# Tuning a minibinder against 8-oxo-dGTP diphosphatase

The target is a bacterial 8-oxo-dGTP diphosphatase.

Target sequence: MKFPVIPVSSGLIIQNNKVLIGLRSENDNGGGLWEFPGGKIEIDESSEEAVIRELNEELDIVVHKPKKVMQYLHRFKNLIYDIHFFEVISFKGSVKNKVHDELKWTDLASINNYNFISGDLLIIEGLINNPSLIKGLE

Starting binder sequence: QESEEKEKLKEMAEIIIELIRRLLGGSKDAKEAIEELEDKKDDFEDLEDLKEEIKKIRKKLDLDDKEIKISFNASLSSIGLPFELQ

Predicted starting complex, target first:
């Protein structure tokens, strides 16, 4: 493999039949684009542990038993992201915005109104075309 | 056939090898698919040649798990090899 592979975990946080999306900070790579919250998987950390940690750090919630629903490789420039994507239905705490320029609860049907980072576009396509992947929105 | 085009096809094959390893683990069918791609990765002539090989491998892997199928197809789309689910 010529390109470094960077493992990441992110979550589809579901409450009241809506999903949480975050606007990336203008100071970050991908600033001005929306994302599903998450981050890099650290050394000796599982993808599940990473999504729990990242959602606590970014949103101040304590996630319980997130369910992995997709994993795919996404090439961006000279890097390959190994994206682990989780459904998050059960959590404690109230969502707080600690790192994003904006947080928004939206219907999945309205998700295409938002410009997402390229790494999340195939997640969105997968969810729209395969609603059975997600149990919290049925 | 230009050396740059062959290098791109080899890179795509290497990404697919990594995909099979990460998504399907060490199953016998996954190991065989990886070996076949390793053997051929320097020899693809064009994108259609690579697509035909990936089609054979998808059939061999018999991806019945919906989450795995969607994940596999998403990865292929991300590198310019979109396939429809069957």
């Amino acid at each position: 493999m010529k390109f470094p592979v960077i493992p990441v975990s992110s979550g589809l946080i579901i409450q009241n039949n809506k999903v949480l999306i975050g606007l990336r900070s203008e100071n970050d790579n991908g600033g001005g684009l929306w994302e599903f919250p998450g981050g890099k998987i650290e050394i000796d950390e599982s993808s599940e542990e990473a999504v729990i940690r990242e959602l606590n750090e970014e949103l101040d919630i304590v996630v319980h038993k997130p369910k992995k629903v997709m994993q795919y490789l996404h090439r961006f420039k000279n890097l390959i992201y190994d994206i682990h994507f989780f459904e998050v239905i059960s959590f404690k705490g109230s969502v707080k915005n600690k790192v994003h320029d904006e947080l928004k609860w939206t219907d999945l049907a309205s998700i295409n109104n938002y410009n997402f980072i390229s790494g999340d576009l195939l997640i969105i396509e997968g969810l729209i075309n395969n609603p059975s992947l997600i149990k919290g929105l049925e | 056939q230009e050396s740059e085009e062959k290098e791109k096809l080899k890179e795509m094959a290497e990404i697919i090898i990594e995909l099979i390893r990460r998504l399907l683990g060490g199953s016998k069918d996954a190991k065989e698919a990886i070996e076949e791609l390793e053997d051929k990765k320097d020899d693809f002539e064009d994108l259609e040649d690579l697509k035909e090989e990936i089609k054979k491998i998808r059939k061999k892997l018999d991806l019945d798990d919906k989450e795995i199928k969607i994940s596999f197809n998403a990865s292929l789309s991300s590198i310019g090899l979109p396939f429809e689910l069957q």

All structures and outcomes described here are model predictions, and none comes from an experiment.

## 1. R22Q and S71F

The starting design is the first reference. Its R22, in helix 1, touches target V5 and forms a salt bridge with D82, while its S71, in helix 4, hydrogen-bonds to the backbone of target Q71.

With R22Q and S71F, the candidate scores far below the reference. The model cannot place it reliably. Glutamine lacks the charge to pair with target D82, and phenylalanine may crowd the target's strand, so either could be responsible.

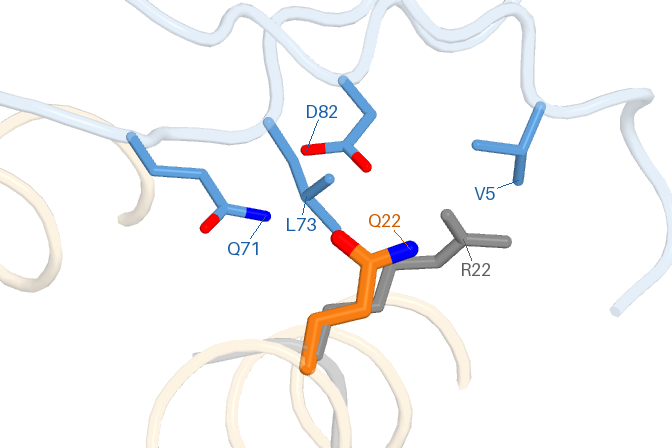
R22Q, overlaid on the reference pose, with the old side chain gray, the new one orange and target V5, Q71, L73 and D82 blue. The close-ups each come from a single predicted structure, whose polar contacts are dashed; only those that persist from model to model count as bonds in the text.

## 2. I15Y and K66R

I15Y enlarges a helix 1 residue lying against target M1 and I80. K66R replaces a helix 4 lysine that only grazes target N130 and S132.

This pair scores below the reference. Binder Y15 meets target I80 and hydrogen-bonds to the L73 backbone, and binder R66 bonds to target N130 and S132. However, binder S78 loses its bond to target H74, suggesting that the new contacts disturb existing ones.

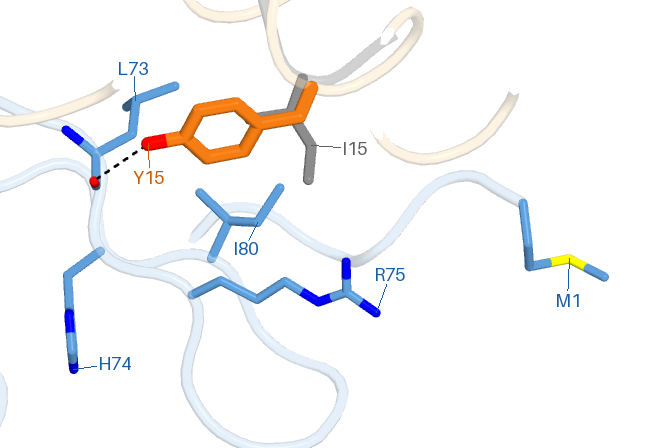
I15Y beside target M1, L73 and I80.

## 3. S71A and S78Y

Two helix 4 serines change. Binder S71 bonds to the target's Q71 backbone, and binder S78 to target H74 and the R75 backbone.

The candidate falls far below the reference, with no dependable pose. Tyrosine probably cannot put its hydroxyl where serine does, though its effect cannot be separated from that of S71A.

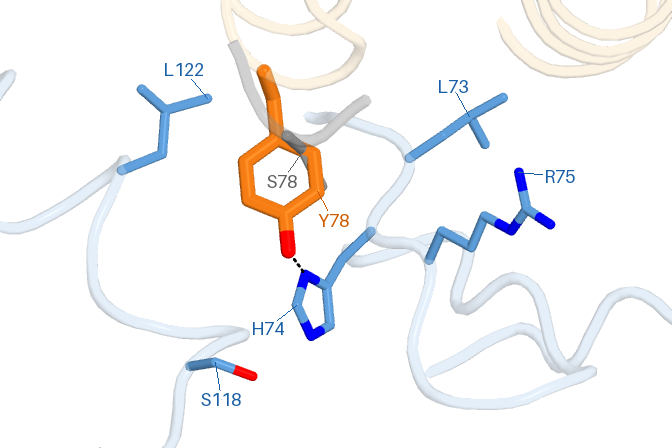
S78Y near target H74, R75 and L122.

## 4. E18M and L19F

E18M makes helix 1 more hydrophobic where it touches target M1, V5 and L73. L19F adds a ring next door, where leucine also meets target L73.

Together they score below the reference. Both new residues still reach target L73, but binder I15 leaves target M1 and binder S78 stops bonding to target H74. The altered packing may shift the helices.

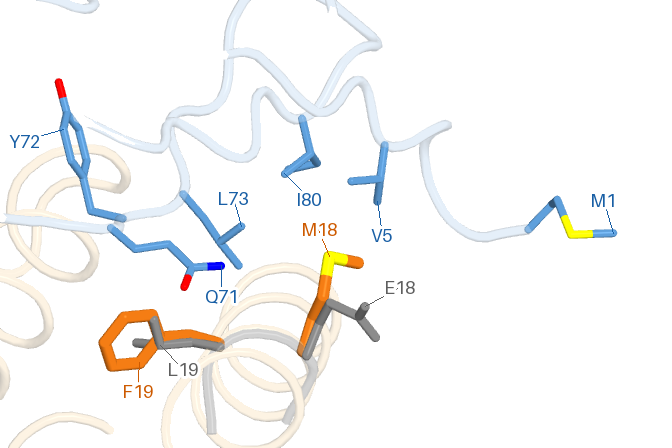
E18M and L19F facing target V5, L73 and I80.

## 5. E7D and I70M

E7D shortens the helix 1 acid that pairs with target K2. I70M alters a helix 4 residue resting on target N130 and L133.

The result scores below the reference. Binder M70 gains target M70 and G126, but binder D7 has no lasting contact, presumably for lack of reach. The lost salt bridge may outweigh the added packing.

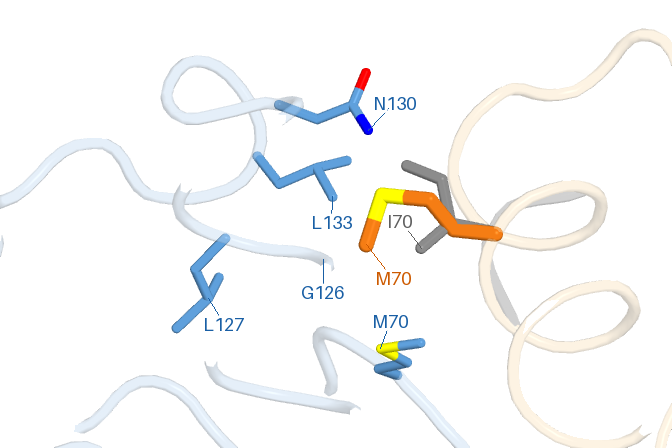
I70M among target M70, G126, N130 and L133.

## 6. I70Y and S71G

I70Y puts a ring where isoleucine meets target N130 and L133. S71G removes the side chain that bonds to the target's Q71 backbone.

This candidate scores above the reference and replaces it. Binder Y70 nestles against target M70, L122 and G126, hydrogen-bonding to the backbones of the last two. Binder G71 hardly contacts anything, but binder S75 and I79 now lean on target L73 and R75, respectively. Tyrosine plausibly anchors the helix while glycine lets it settle.

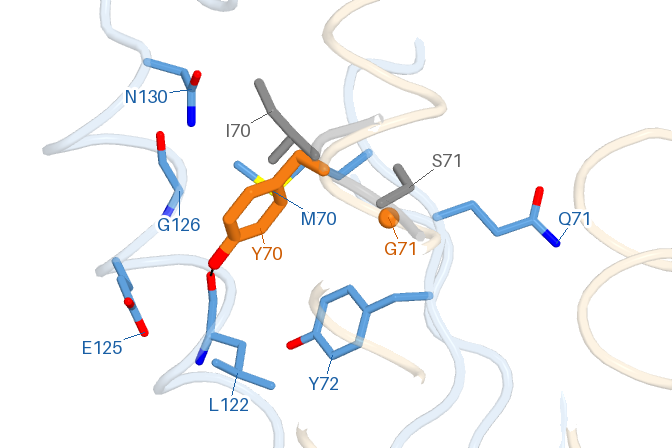
I70Y and S71G with target M70, Q71, L122 and G126.

## 7. S3E, K8E and E67N

S3E and K8E add acids at helix 1 positions with no stable target contact. E67N removes one from helix 4, beside target V69 and L133.

The trio scores above the reference and is carried forward. Binder N67 hydrogen-bonds to the backbones of target V69 and L133, while binder E3 and E8 remain unengaged. An amide can both donate and accept hydrogen bonds, making N67 a likely contributor, although the added charges may matter too.

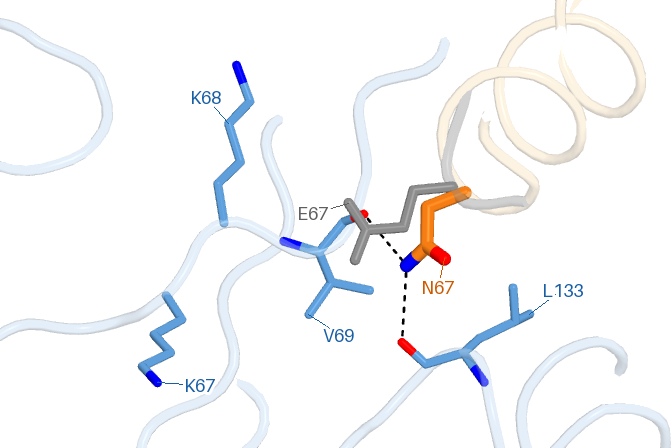
E67N next to target V69 and L133.

## 8. I15W, L19I and A74V

These substitutions reshape hydrophobic contacts. Binder I15 touches target F3, R75 and I80, binder L19 meets target L73, and binder A74, in helix 4, sits against target Y72 and L122.

The candidate lands far below the reference. Most of those contacts persist, but target R75 loses both its contact with position 15 and its salt bridge to binder E11. Tryptophan or valine may be too bulky for a snug fit.

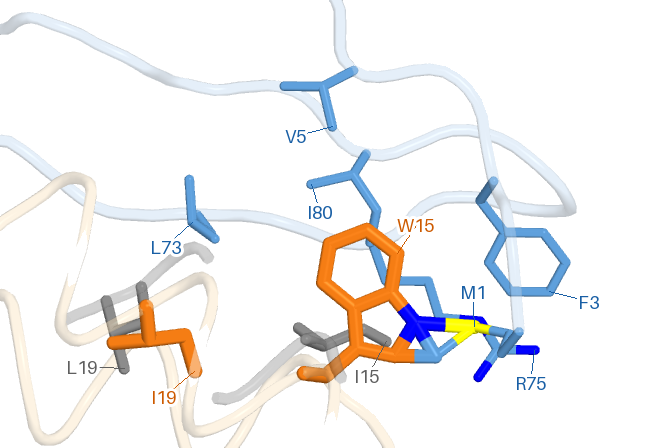
I15W and L19I against target F3, L73, R75 and I80.

## 9. E18L, L19Y and A74G

E18L removes a charge beside target M1 and L73, L19Y enlarges another contact with L73, and A74G deletes the methyl facing target Y72 and L122.

This combination scores far below the reference. Its placement is uncertain, so contacts cannot explain the drop. Crowding at position 19 and glycine's tendency to loosen helices are both possible causes.

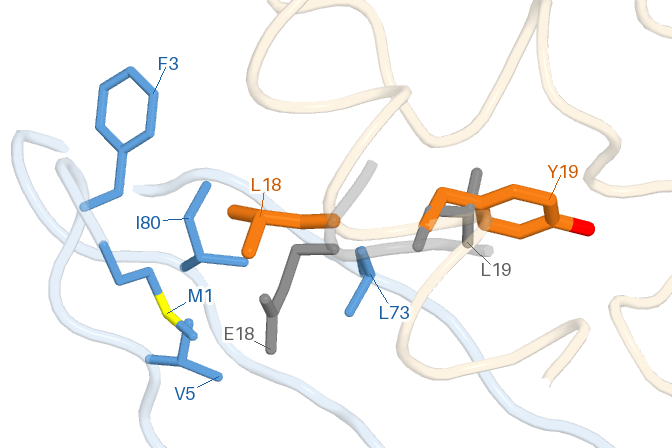
E18L and L19Y near target M1, V5 and L73.

## 10. Y70P and S75R

Y70P removes the ring lodged against target M70, L122, G126 and L133. S75R replaces a helix 4 serine bonded to the target's L73 backbone.

The score drops far below the reference, and no convincing pose emerges. Proline tends to break helices, and arginine probably cannot fit so close to the target's strand.

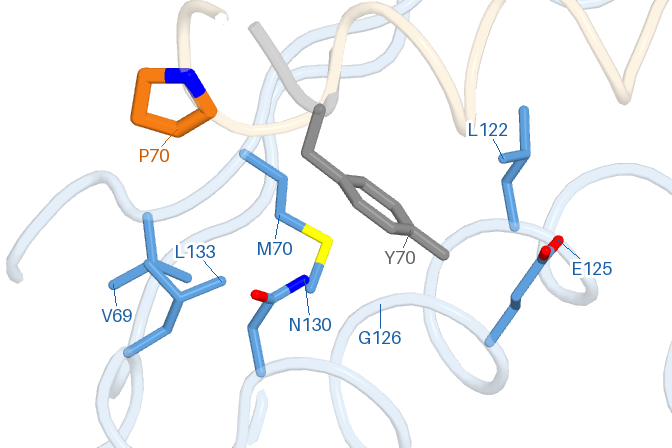
Y70P with target M70, L122, G126 and L133.

## 11. K66R and G71L

In the current reference, binder K66 hydrogen-bonds to target S132 and touches L133, while binder G71 skims target Q71 and Y72.

Substituting arginine and leucine puts the candidate far below the reference, without a trustworthy pose. Since K66R preserves the charge, the likelier cause is leucine demanding space that glycine leaves free.

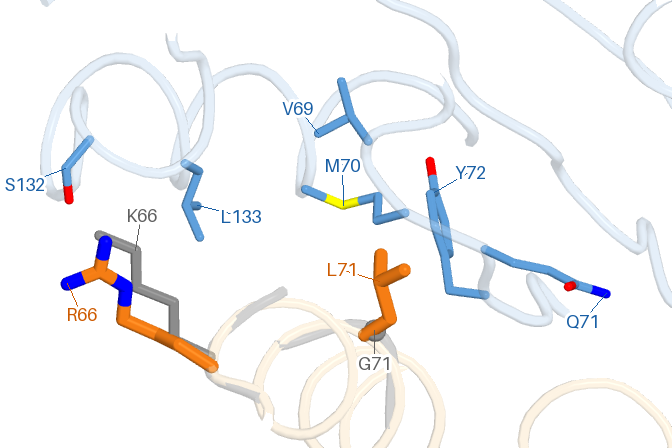
K66R and G71L, overlaid on the reference pose, with target Q71, Y72, S132 and L133.

## 12. I15L and Y70F

I15L moves a branch in the residue touching target F3, R75 and I80. Y70F strips the hydroxyl from the tyrosine bonded to the target's L122 and G126 backbones.

The candidate scores far below the reference. It adopts a different pose, in which binder F70 has no persistent contact and binder L15 loses target F3. The hydroxyl may hold the ring in place, though I15L could share the blame.

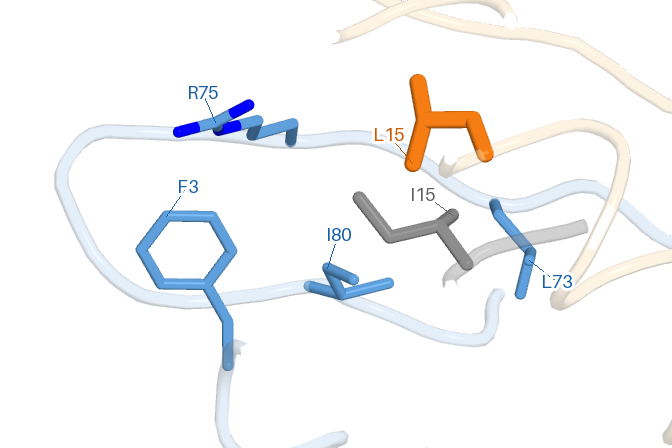
I15L beside target F3, R75 and I80.

## 13. E11R and Y70H

E11R reverses the charge of a helix 1 residue that touches target F3 and pairs with R75. Y70H shrinks the ring that reaches target L122 and G126.

These changes score far below the reference. Binder R11 sits near the likewise positive target R75, which now pairs with binder E8. Binder H70 keeps target M70 and L133 but loses the backbone bonds. Repulsion and shorter reach probably both hurt.

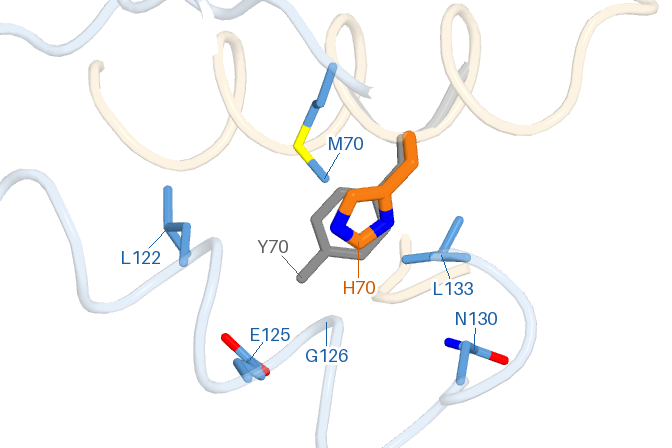
Y70H among target M70, L122, G126 and L133.

## 14. K66L and N67Q

K66L replaces the lysine bonded to target S132. N67Q lengthens the amide bonded to the target's V69 and L133 backbones.

The pair comes in far below the reference. Neither new residue holds a contact, and binder Y70 loses its bond to target L122. This end of helix 4 seems to depend on precisely placed polar groups.

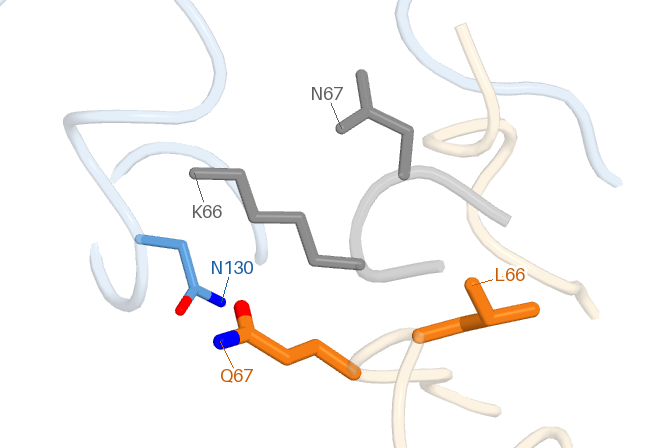
N67Q and K66L near target N130, with the old binder overlaid on the new pose.

## 15. K66L, N67W and G71Y

K66L and N67W make the residues facing target S132, V69 and L133 hydrophobic. G71Y adds a ring where glycine brushes target Q71 and Y72.

This candidate scores far below the reference. Binder L66 disengages, while binder W67 rests on target V69 and L133, and binder Y71 on target M70 and Y72. The new rings may displace binder Y70, which loses target M70, L133 and its bond to L122.

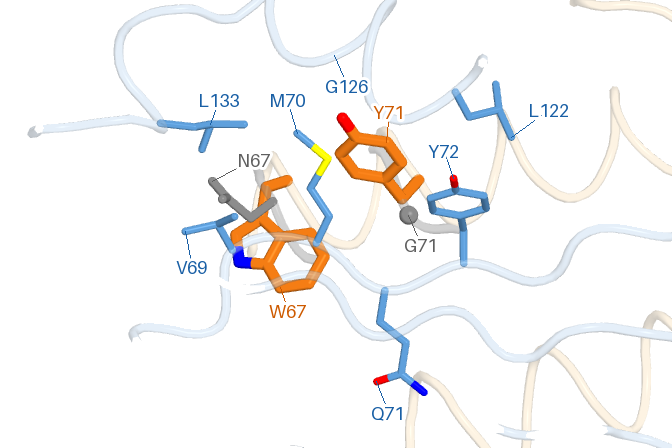
N67W and G71Y against target V69, M70, Y72 and L133.

## 16. E11D and S77K

E11D shortens the acid that touches target F3 and pairs with R75. S77K lengthens a helix 4 residue that scarcely reaches target L122.

Scoring above the reference, this candidate takes its place. Binder K77 lies along target L122 and forms a salt bridge with E125, using both its hydrocarbon stem and its charged tip. Binder D11 now pairs with target K2, and binder E8 with target R75. Better charge matching on either helix could explain the gain.

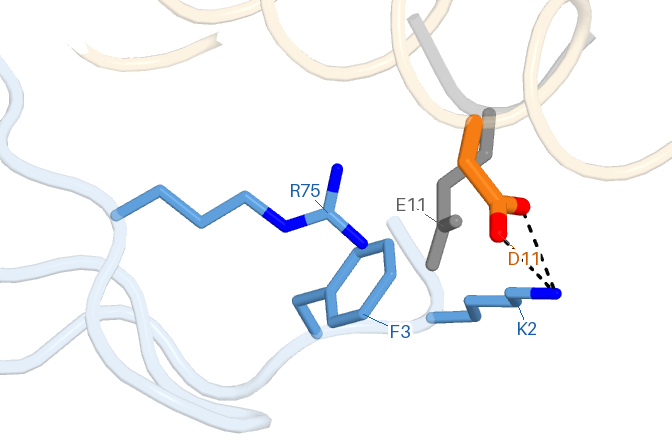
E11D with target K2, F3 and R75.

## 17. E7K and L23E

Both substitutions fall in helix 1. E7K reverses the charge paired with target K2, and L23E puts an acid where leucine touches target Q71.

The outcome is a score far below the reference. Binder E23 bonds to the target's Y72 backbone, but binder K7 has no partner, and binder I15 and E18 lose target M1. Removing the salt bridge may loosen helix 1, and partly burying an acid could add to the cost.

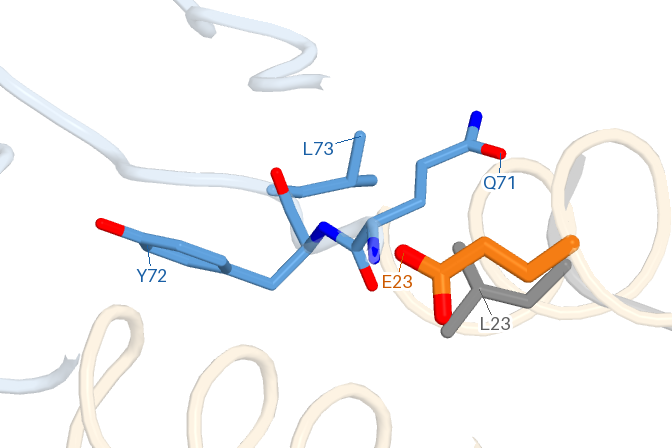
L23E beside target Q71, Y72 and L73.

## 18. E14D and Y70E

E14D trims a helix 1 residue at the fringe of target M1 and K2. Y70E replaces the ring contacting target M70, L122, G126 and L133.

The candidate scores below the reference. Binder D14 touches target M1, while binder E70 retains only target M70 and L133. As with histidine, the backbone bonds disappear, which is the likely cost.

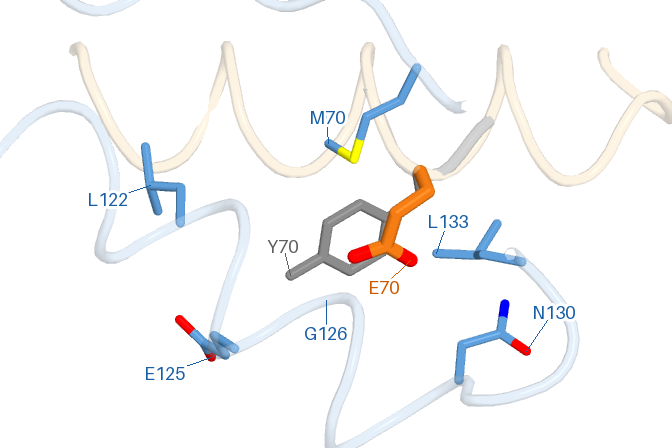
Y70E among target M70, L122, G126 and L133.

## 19. K66A and S78Q

K66A cuts back the lysine resting on target S132 and L133. S78Q extends the residue bonded to target H74 and the R75 backbone.

Together they score far below the reference. Binder Q78 keeps a bond to target H74 but loses the backbone bond, binder K77 leaves target L122, and binder A66 only grazes target L133. Glutamine may be too long here, and the lost lysine contacts may also count.

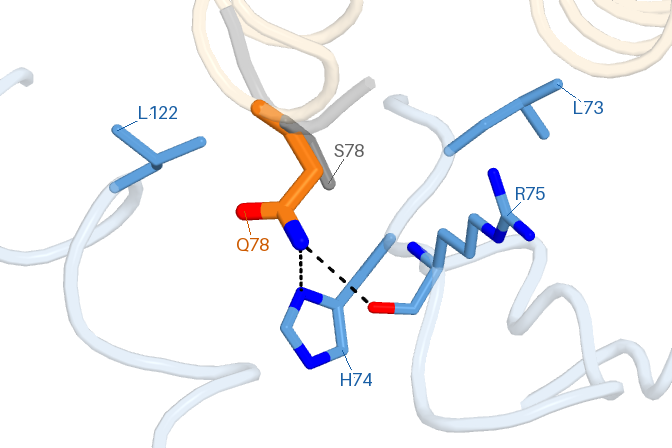
S78Q near target H74, R75 and L122.

## What the predictions favor

Candidate 16 is the best overall and scores far above the start. It carries S3E, K8E, E11D, E67N, I70Y, S71G and S77K.

Final binder sequence: QEEEEKEELKDMAEIIIELIRRLLGGSKDAKEAIEELEDKKDDFEDLEDLKEEIKKIRKKLDLDDKNIKYGFNASLKSIGLPFELQ

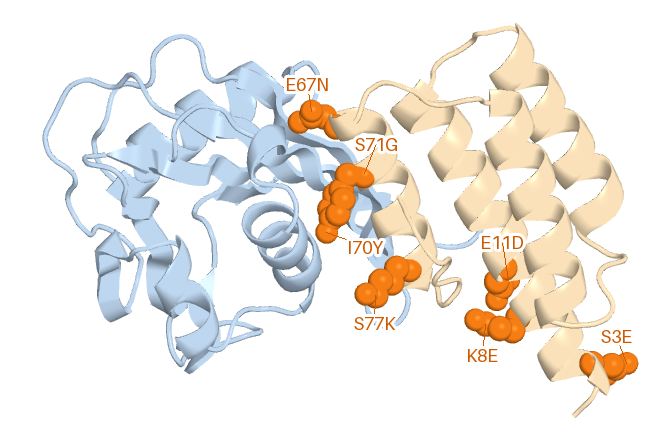
The final complex, with the target pale blue, the binder pale orange and the substituted side chains as orange spheres.

Because substitutions always come in groups, preferences at single positions are inferences. On binder helix 4, the predictions favor tyrosine at 70, which combines packing on target M70 with hydrogen bonds to the L122 and G126 backbones. They also favor binder N67 for bonding to the target backbone, binder K66 beside target S132, and binder K77 opposite target E125. Along the target strand from Q71 to R75, small binder residues do best: G71, A74 and the hydrogen-bonding S75 and S78.

On binder helix 1, the predictions favor acids at 7, 8 and 11 facing target K2 and R75, and arginine at 22 facing target D82. The medium-sized aliphatic binder residues I15, L19 and L23 cover target I80, L73 and Q71, respectively.

The predictions disfavor positive charges at binder positions 7 and 11, aromatic rings at 15 and 19, added bulk along the target strand, and every tested replacement for binder Y70.